We start with a 125-residue nanobody modelled against the PHD finger protein ALFIN-LIKE, from flowering plants. Its CDR3 lies along a target strand, while CDR1 reaches a helix and a loop.

The target sequence is: MASVSSSPRTVEEIFKDYSSRRGGIVRALTDDVDEFYGLCDPEKDNLCLYGHSNETWEVSLPAEEVPPELPEPALGINFARDGMTRSDWLSLIAVHSDCWLLSVAFYLGGISFLGHAFSDCF

The starting nanobody is: QVQLVESGGGLVQAGGSLRLACIASGRTDTIYATAWFRQAPGKEREFVAAINWLSGSTYYGESVKGRFTISRDNAKNTVYLQMNRLKPEDTAVYFCAATRSGGLSYDRPNLYRFWGQGTQVTVSS

Here is the predicted structure of the unmutated complex.
Amino acid sequence: MASVSSSPRTVEEIFKDYSSRRGGIVRALTDDVDEFYGLCDPEKDNLCLYGHSNETWEVSLPAEEVPPELPEPALGINFARDGMTRSDWLSLIAVHSDCWLLSVAFYLGGISFLGHAFSDCF
Amino acid sequence: QVQLVESGGGLVQAGGSLRLACIASGRTDTIYATAWFRQAPGKEREFVAAINWLSGSTYYGESVKGRFTISRDNAKNTVYLQMNRLKPEDTAVYFCAATRSGGLSYDRPNLYRFWGQGTQVTVSS
């Protein structure tokens, strides 16, 4: 298996990665929504929704490992689940996920210094 | 982090049975599914069976359906593969795999993030 160098990714590679992660998240919020909803138990520790570059979704605790990381998604999405309607909650998760997907795309695009500065404006 | 350890492999005559075990340790509380895959020399990795930890639903590859049974012991974080009526064609290294992710078919290797080291099963004629 060939490893990818530390060179910046092309625009096409970034769009493909973005689209794949978005596809995973959309599946969690649509086709797999009953499973997603059930996994986001308000009684558990803070949970996140991730979209992966292989078009999968994952609900898990925030990463504890040391390696270089992608920007973190919204934490504790499960805590609000039972405090609002299902429709309102899913809309909130969709908004958080859109923001996360954009932050990952900017990070992968090599705008790390300028991207961090722009992130501070939000 | 999840670690998977397989056991129960070995040599068996055709028509015999073996029971493989996959013991999960580490942060197992968010595991979504566990599967078995196998790989014979010179062949592509083949899906054998999977079990969803939330629903208990099971899935089988066509070549093993009716002969193999996957099950889970919740108390021990252990997933078993009971292999009956074994054939020489079942000879392979059997890998346990687990995932916290949904959204792909259970027979897709790239659904699974965590992999054991494998256990050899050899079926003699």
């Amino acid at each position: 298996m060939a490893s990818v160098s530390s060179s910046p990714r092309t625009v096409e590679e970034i769009f493909k990665d973005y689209s794949s992660r978005r596809g995973g998240i959309v599946r969690a919020l649509t086709d797999d929504v009953d499973e997603f909803y059930g996994l986001c138990d308000p009684e558990k520790d803070n949970l996140c929704l991730y979209g992966h570059s292989n078009e999968t979704w994952e609900v898990s605790l925030p990463a504890e490992e040391v390696p270089p990381e992608l920007p973190e998604p919204a934490l504790g999405i499960n805590f609000a689940r039972d405090g609002m309607t299902r429709s309102d909650w899913l809309s909130l998760i969709a908004v958080h996920s859109d923001c996360w997907l954009l932050s990952v795309a900017f990070y992968l695009g090599g705008i790390s210094f300028l991207g961090h500065a722009f992130s501070d404006c939000f | 982090q999840v670690q998977l350890v397989e056991s129960g492999g070995g040599l068996v005559q055709a028509g015999g049975s073996l029971r493989l075990a996959c013991i999960a340790s580490g942060r197992t509380d968010t595991i979504y599914a566990t599967a078995w895959f196998r790989q014979a020399p010179g062949k592509e990795r083949e899906f054998v069976a999977a079990i969803n930890w939330l629903s208990g639903s099971t899935y089988y590859g066509e070549s093993v359906k009716g002969r193999f049974t996957i099950s889970r012991d919740n108390a021990k974080n252990t997933v078993y593969l009971q292999m009956n009526r074994l054939k020489p064609e079942d000879t392979a290294v059997y890998f346990c795999a687990a995932t916290r992710s949904g959204g792909l078919s259970y027979d897709r290797p790239n659904l699974y993030r965590f992999w054991g080291q494998g256990t050899q099963v050899t079926v003699s004629s």

Numbering runs sequentially along each chain, without an antibody scheme. Every structure and binding outcome here is predicted, and none is measured. The starting design is our first running best.

The first mutant is R27Q/Y32F. Binder R27 packs against target L61 and forms a salt bridge with E64, while binder Y32 hydrogen-bonds to target E35 and touches L39. Bearing these substitutions, the binder is predicted to bind far less strongly, and it finds no reliable pose. Losing the charge, the hydroxyl or both could be responsible.

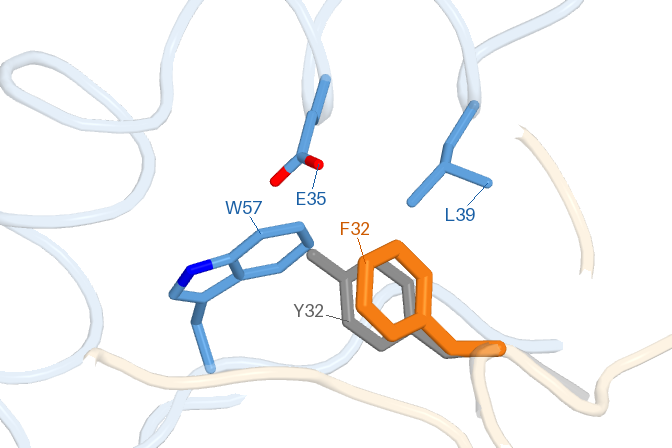
Y32F is overlaid on the earlier pose near target E35, L39 and W57, with the old side chain gray, the new one orange and the target blue. Only one of the repeated predictions is pictured each time, with dashes for its possible hydrogen bonds; some don't hold up in repeat predictions, and the text doesn't count them.

Y32L changes only that tyrosine beside target E35 and L39. What happens to predicted binding is that it drops steeply, with no dependable placement. In this background, leucine apparently cannot replace the ring and its hydrogen bond.

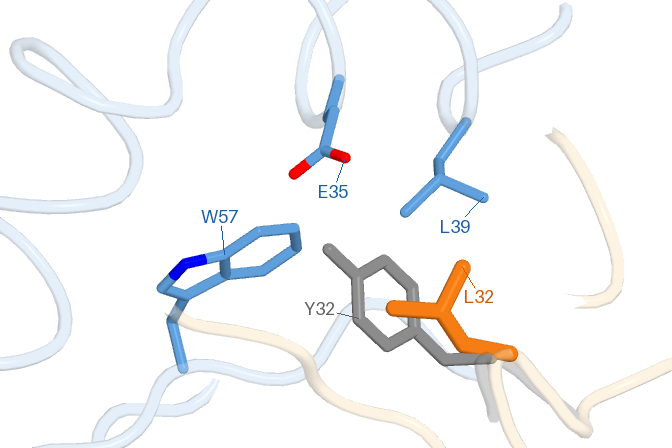
Y32L is overlaid on the earlier pose near target E35, L39 and W57.

Now take R100H/G102M/N110Q in CDR3. R100 rests on target E58, G102 pairs backbone to backbone with target W57, and N110 has a backbone hydrogen bond with target N54. For this trio, the computed consequence is that binding worsens. The pose is uncertain; methionine may crowd the backbone pairing, but it is not tested alone.

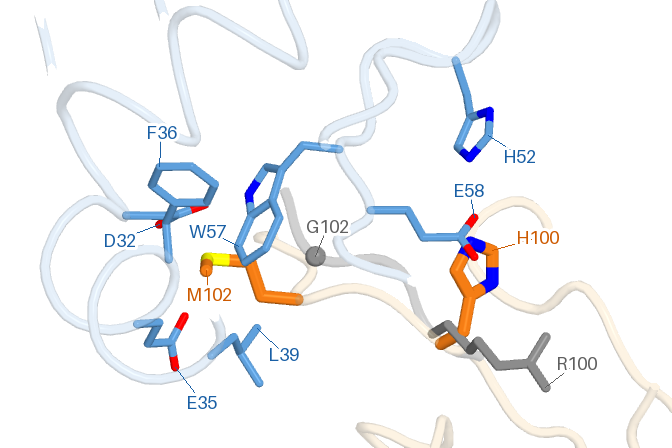
G102M and R100H are overlaid on the earlier pose near target E35, W57 and E58.

L104F/N110S alters the leucine lying against target T56, along with that same asparagine. Per the model, it probably impairs recognition severely. No convincing pose emerges, so we cannot tell whether the larger ring or the shorter polar side chain is at fault.

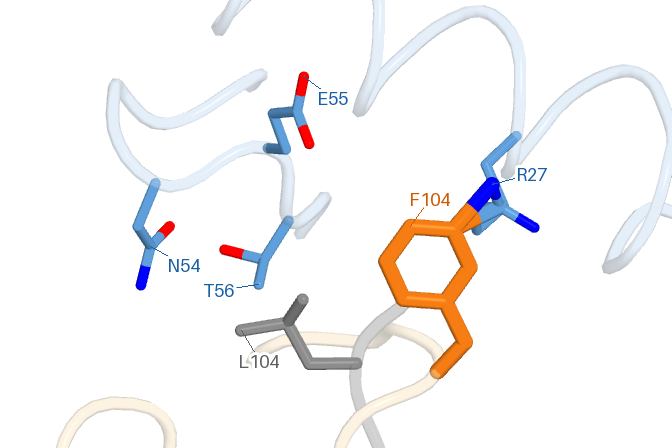
L104F is shown near target R27, N54, E55 and T56.

S101D replaces a serine that only grazes target H52, T56, W57 and E58. Once it is made, the modelled interaction is undermined and the pose becomes doubtful. A negative charge so near E58 is plausibly repelled.

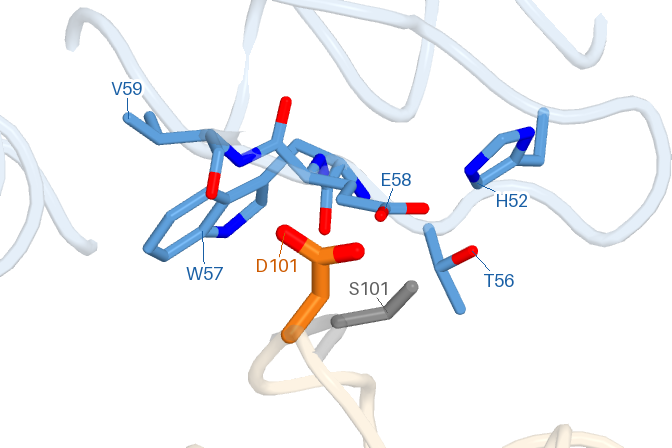
S101D is overlaid on the earlier pose near target H52, T56 and E58.

S55G/G102S combines a CDR2 serine that has no consistent contact with the glycine paired to target W57. Carrying both substitutions, the binder is expected to bind much more weakly, without a settled pose. Perhaps even serine is too large at 102, although the new glycine could also loosen CDR2.

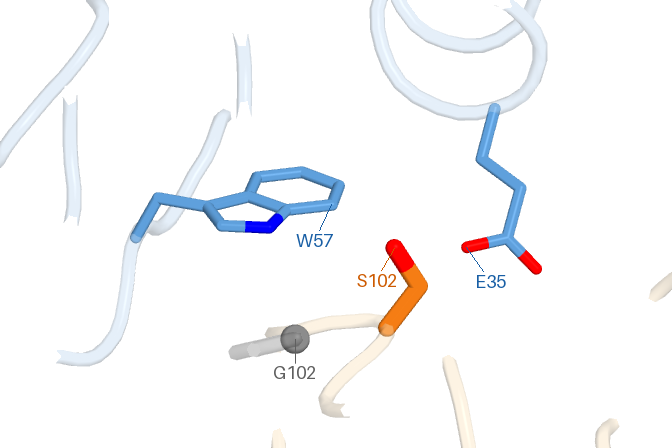
G102S is overlaid on the earlier pose near target E35 and W57.

Y32W/G102Y/G103R enlarges the tyrosine on target E35 and two glycines, whose backbone bonds go to target W57 and R27. Predicted binding goes sharply down, and the binder cannot be placed with confidence. Crowding seems likely, though we cannot assign it to one position.

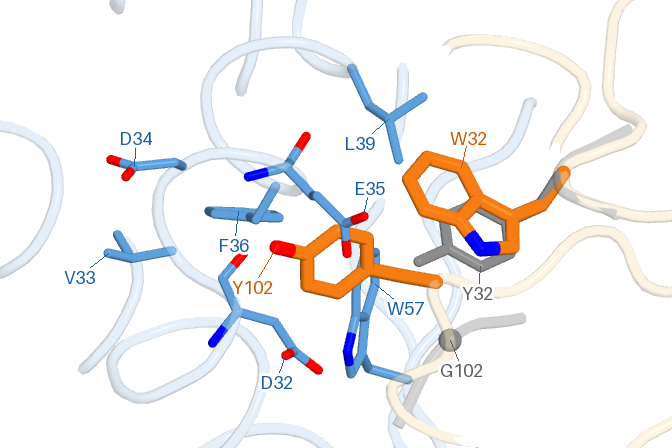
G102Y and Y32W are overlaid on the earlier pose near target E35, L39 and W57.

G103N changes just the glycine bonded to target R27. Its consequence in the model is that binding worsens greatly, leaving no trustworthy pose. This position may need glycine's small size or its unusual backbone freedom.

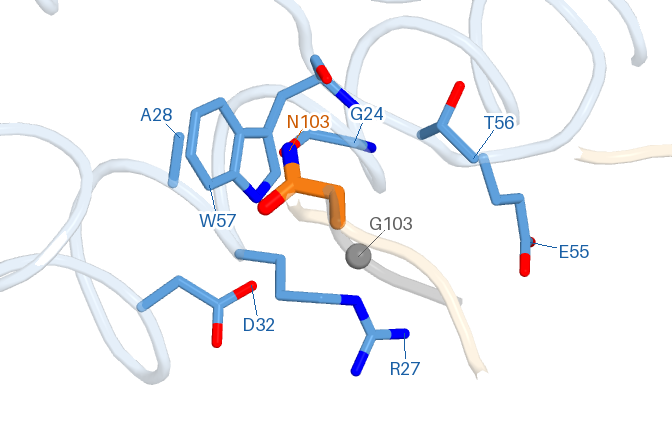
G103N is overlaid on the earlier pose near target R27, D32 and W57.

In T30P/R100Q/L111N, the original T30 brushes target V59, R100 lies on E58, and L111 brushes T56. According to the model, recognition probably suffers badly. The pose is unresolved; proline could distort CDR1, and glutamine gives up a positive charge beside E58.

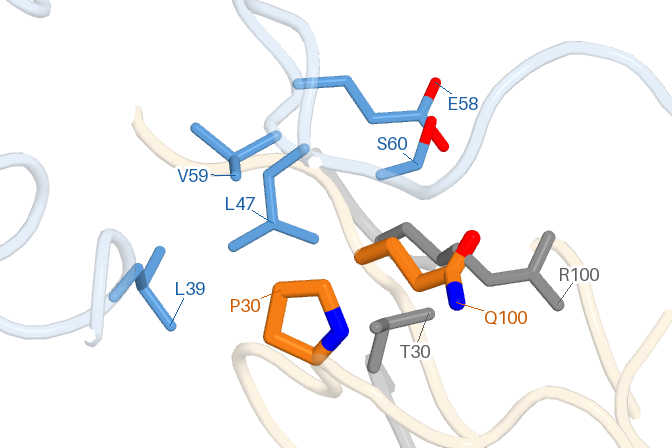
R100Q and T30P are shown near target L47, E58 and V59.

Y32L/S55I/S101L replaces the tyrosine on target E35 and L39, the uninvolved CDR2 serine, and the serine skimming the target strand. With these made, the predicted interaction is greatly strengthened, and this becomes the running best. Binder L32 packs against target E35 and W57, I55 against E35, and L101 against T56 and E58. Binder D29 now meets target K44, and T30 touches L47 and hydrogen-bonds to the V59 backbone, while N110 loses its bond.

Remember that Y32L alone fared very poorly, so its effect depends on its company. Broader nonpolar packing probably compensates, helped by the fact that glutamate has a hydrocarbon stem to lean on.

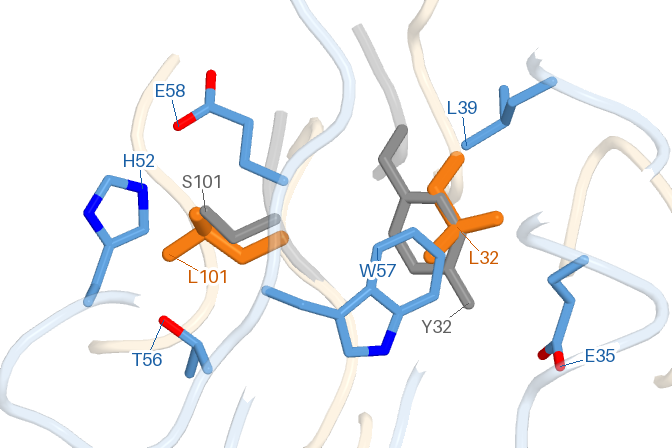
Y32L and S101L are shown near target E35, T56, W57 and E58.

From this new base comes L54S/I55K. Binder L54 covers target E35, G38 and L39, and I55 rests on E35. Bearing this pair, the binder is predicted to bind about as strongly, so the running best stays. S54 scarcely reaches E35, K55 still packs there, and binder G103 loses backbone bonds to target R27 and D32. Lysine's charge near an acidic helix may offset those losses.

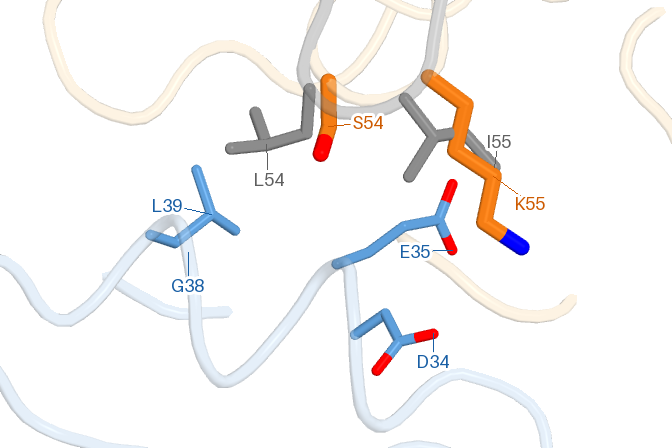
L54S and I55K are shown near target D34, E35, G38 and L39.

Next is T30F/L32N/R113H. T30 holds target L47 and V59, L32 sits on E35 and W57, and R113, which first formed a salt bridge with E58, now has no stable partner. Computed binding falls a long way. F30 touches target L47, S60 and L61 but lacks the V59 bond, N32 hydrogen-bonds to E35 but leaves W57, and H113 stays unengaged. Binder L54, I55 and L104 also lose packing, suggesting that one new hydrogen bond cannot repay a disturbed fit.

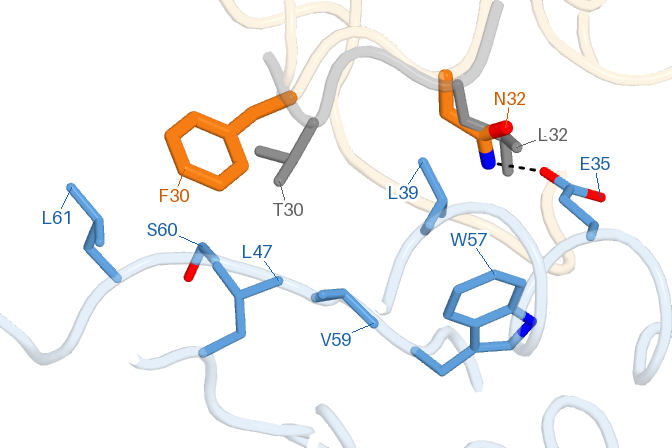
T30F and L32N are shown near target E35, L47, W57 and L61.

L101S/G102S/L104P changes the leucine on target T56 and E58, the glycine paired with W57, and the other leucine on T56. Here the predicted consequence is far poorer binding, with no credible pose. Lost packing, crowding at 102 and proline's rigidity could each contribute.

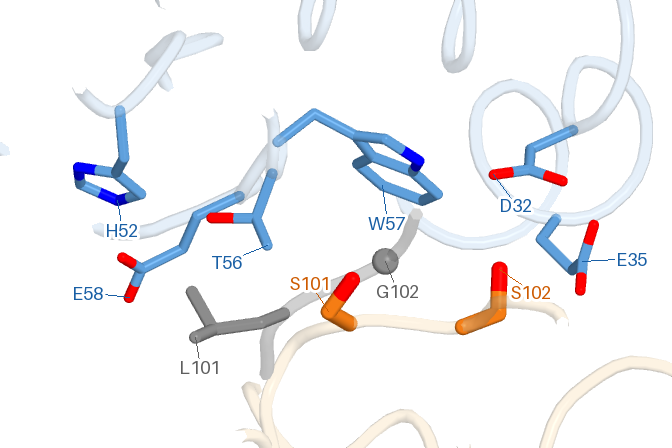
L101S and G102S are overlaid on the earlier pose near target T56, W57 and E58.

L104G/R113K removes a side chain from target T56 and swaps the unengaged arginine. Per the model, it probably enhances recognition, and it becomes the running best. G104 hardly touches T56 and K113 has no lasting contact, so the contacts do not explain the gain. A more flexible CDR3 is one possibility.

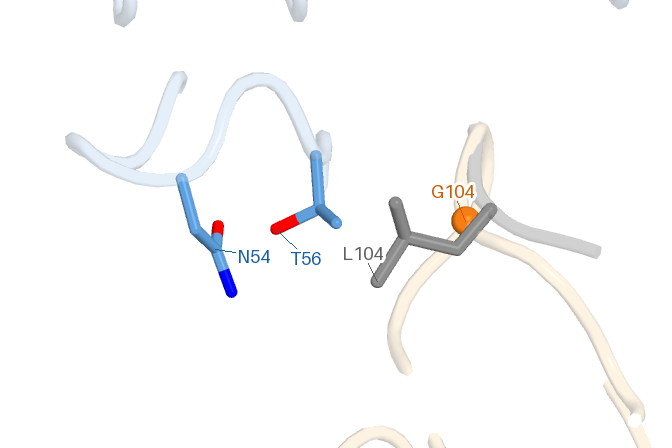
L104G is shown near target N54 and T56.

L54I reshapes the binder leucine over target E35, G38 and L39. Once it is made, the modelled interaction is strengthened, and we keep it. Isoleucine retains those contacts, and neighbouring I55 gains target D34. Branching closer to the backbone may seat CDR2 more snugly on the helix.

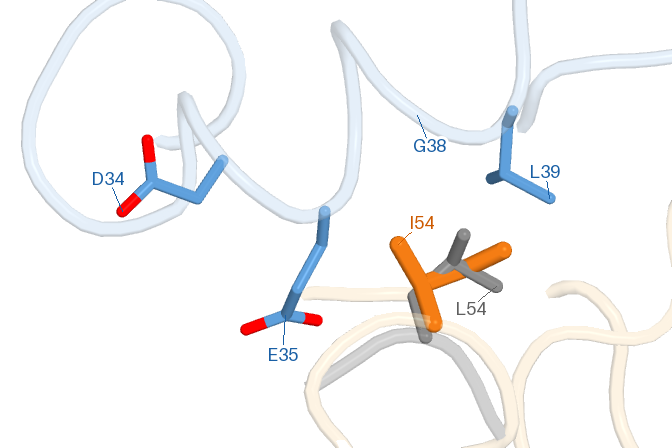
L54I is shown near target D34, E35, G38 and L39.

The best design overall therefore carries Y32L/L54I/S55I/S101L/L104G/R113K. It has a confidently modelled interface and is predicted to bind far better than the start.

Its sequence is: QVQLVESGGGLVQAGGSLRLACIASGRTDTILATAWFRQAPGKEREFVAAINWIIGSTYYGESVKGRFTISRDNAKNTVYLQMNRLKPEDTAVYFCAATRLGGGSYDRPNLYKFWGQGTQVTVSS

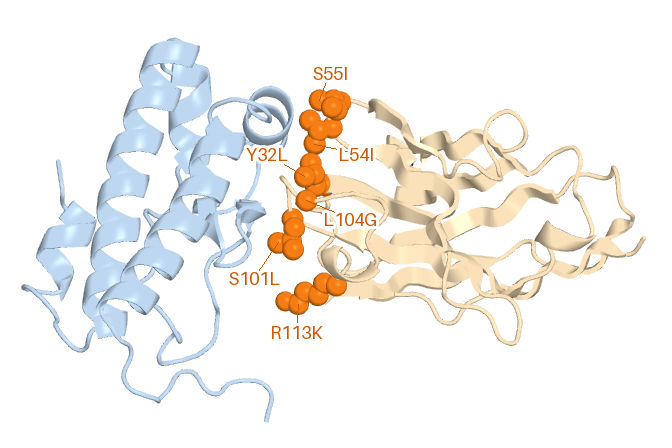
The final complex shows the target in pale blue and the binder in pale orange, with side chains that differ from the start as orange spheres.

So what does this target want? The predictions favor aliphatic side chains at binder 32, 54 and 55, covering the target helix around E35 and L39 and reaching W57, with binder N52 hydrogen-bonding to E35. Leucine at 32 is favored only alongside I55 and L101. Along the target strand, they favor arginine at binder 100 and leucine at 101 against E58, then glycines at 102 and 103 for backbone bonds to target W57 and D32. In CDR1, the favored design keeps T30 bonded to the target V59 backbone, D29 against K44, and R27 against L61.

The predictions argue against an acid at binder 101, a side chain at 103 and, with evidence only from combined substitutions, a side chain at 102 or bulk at 30 and 104.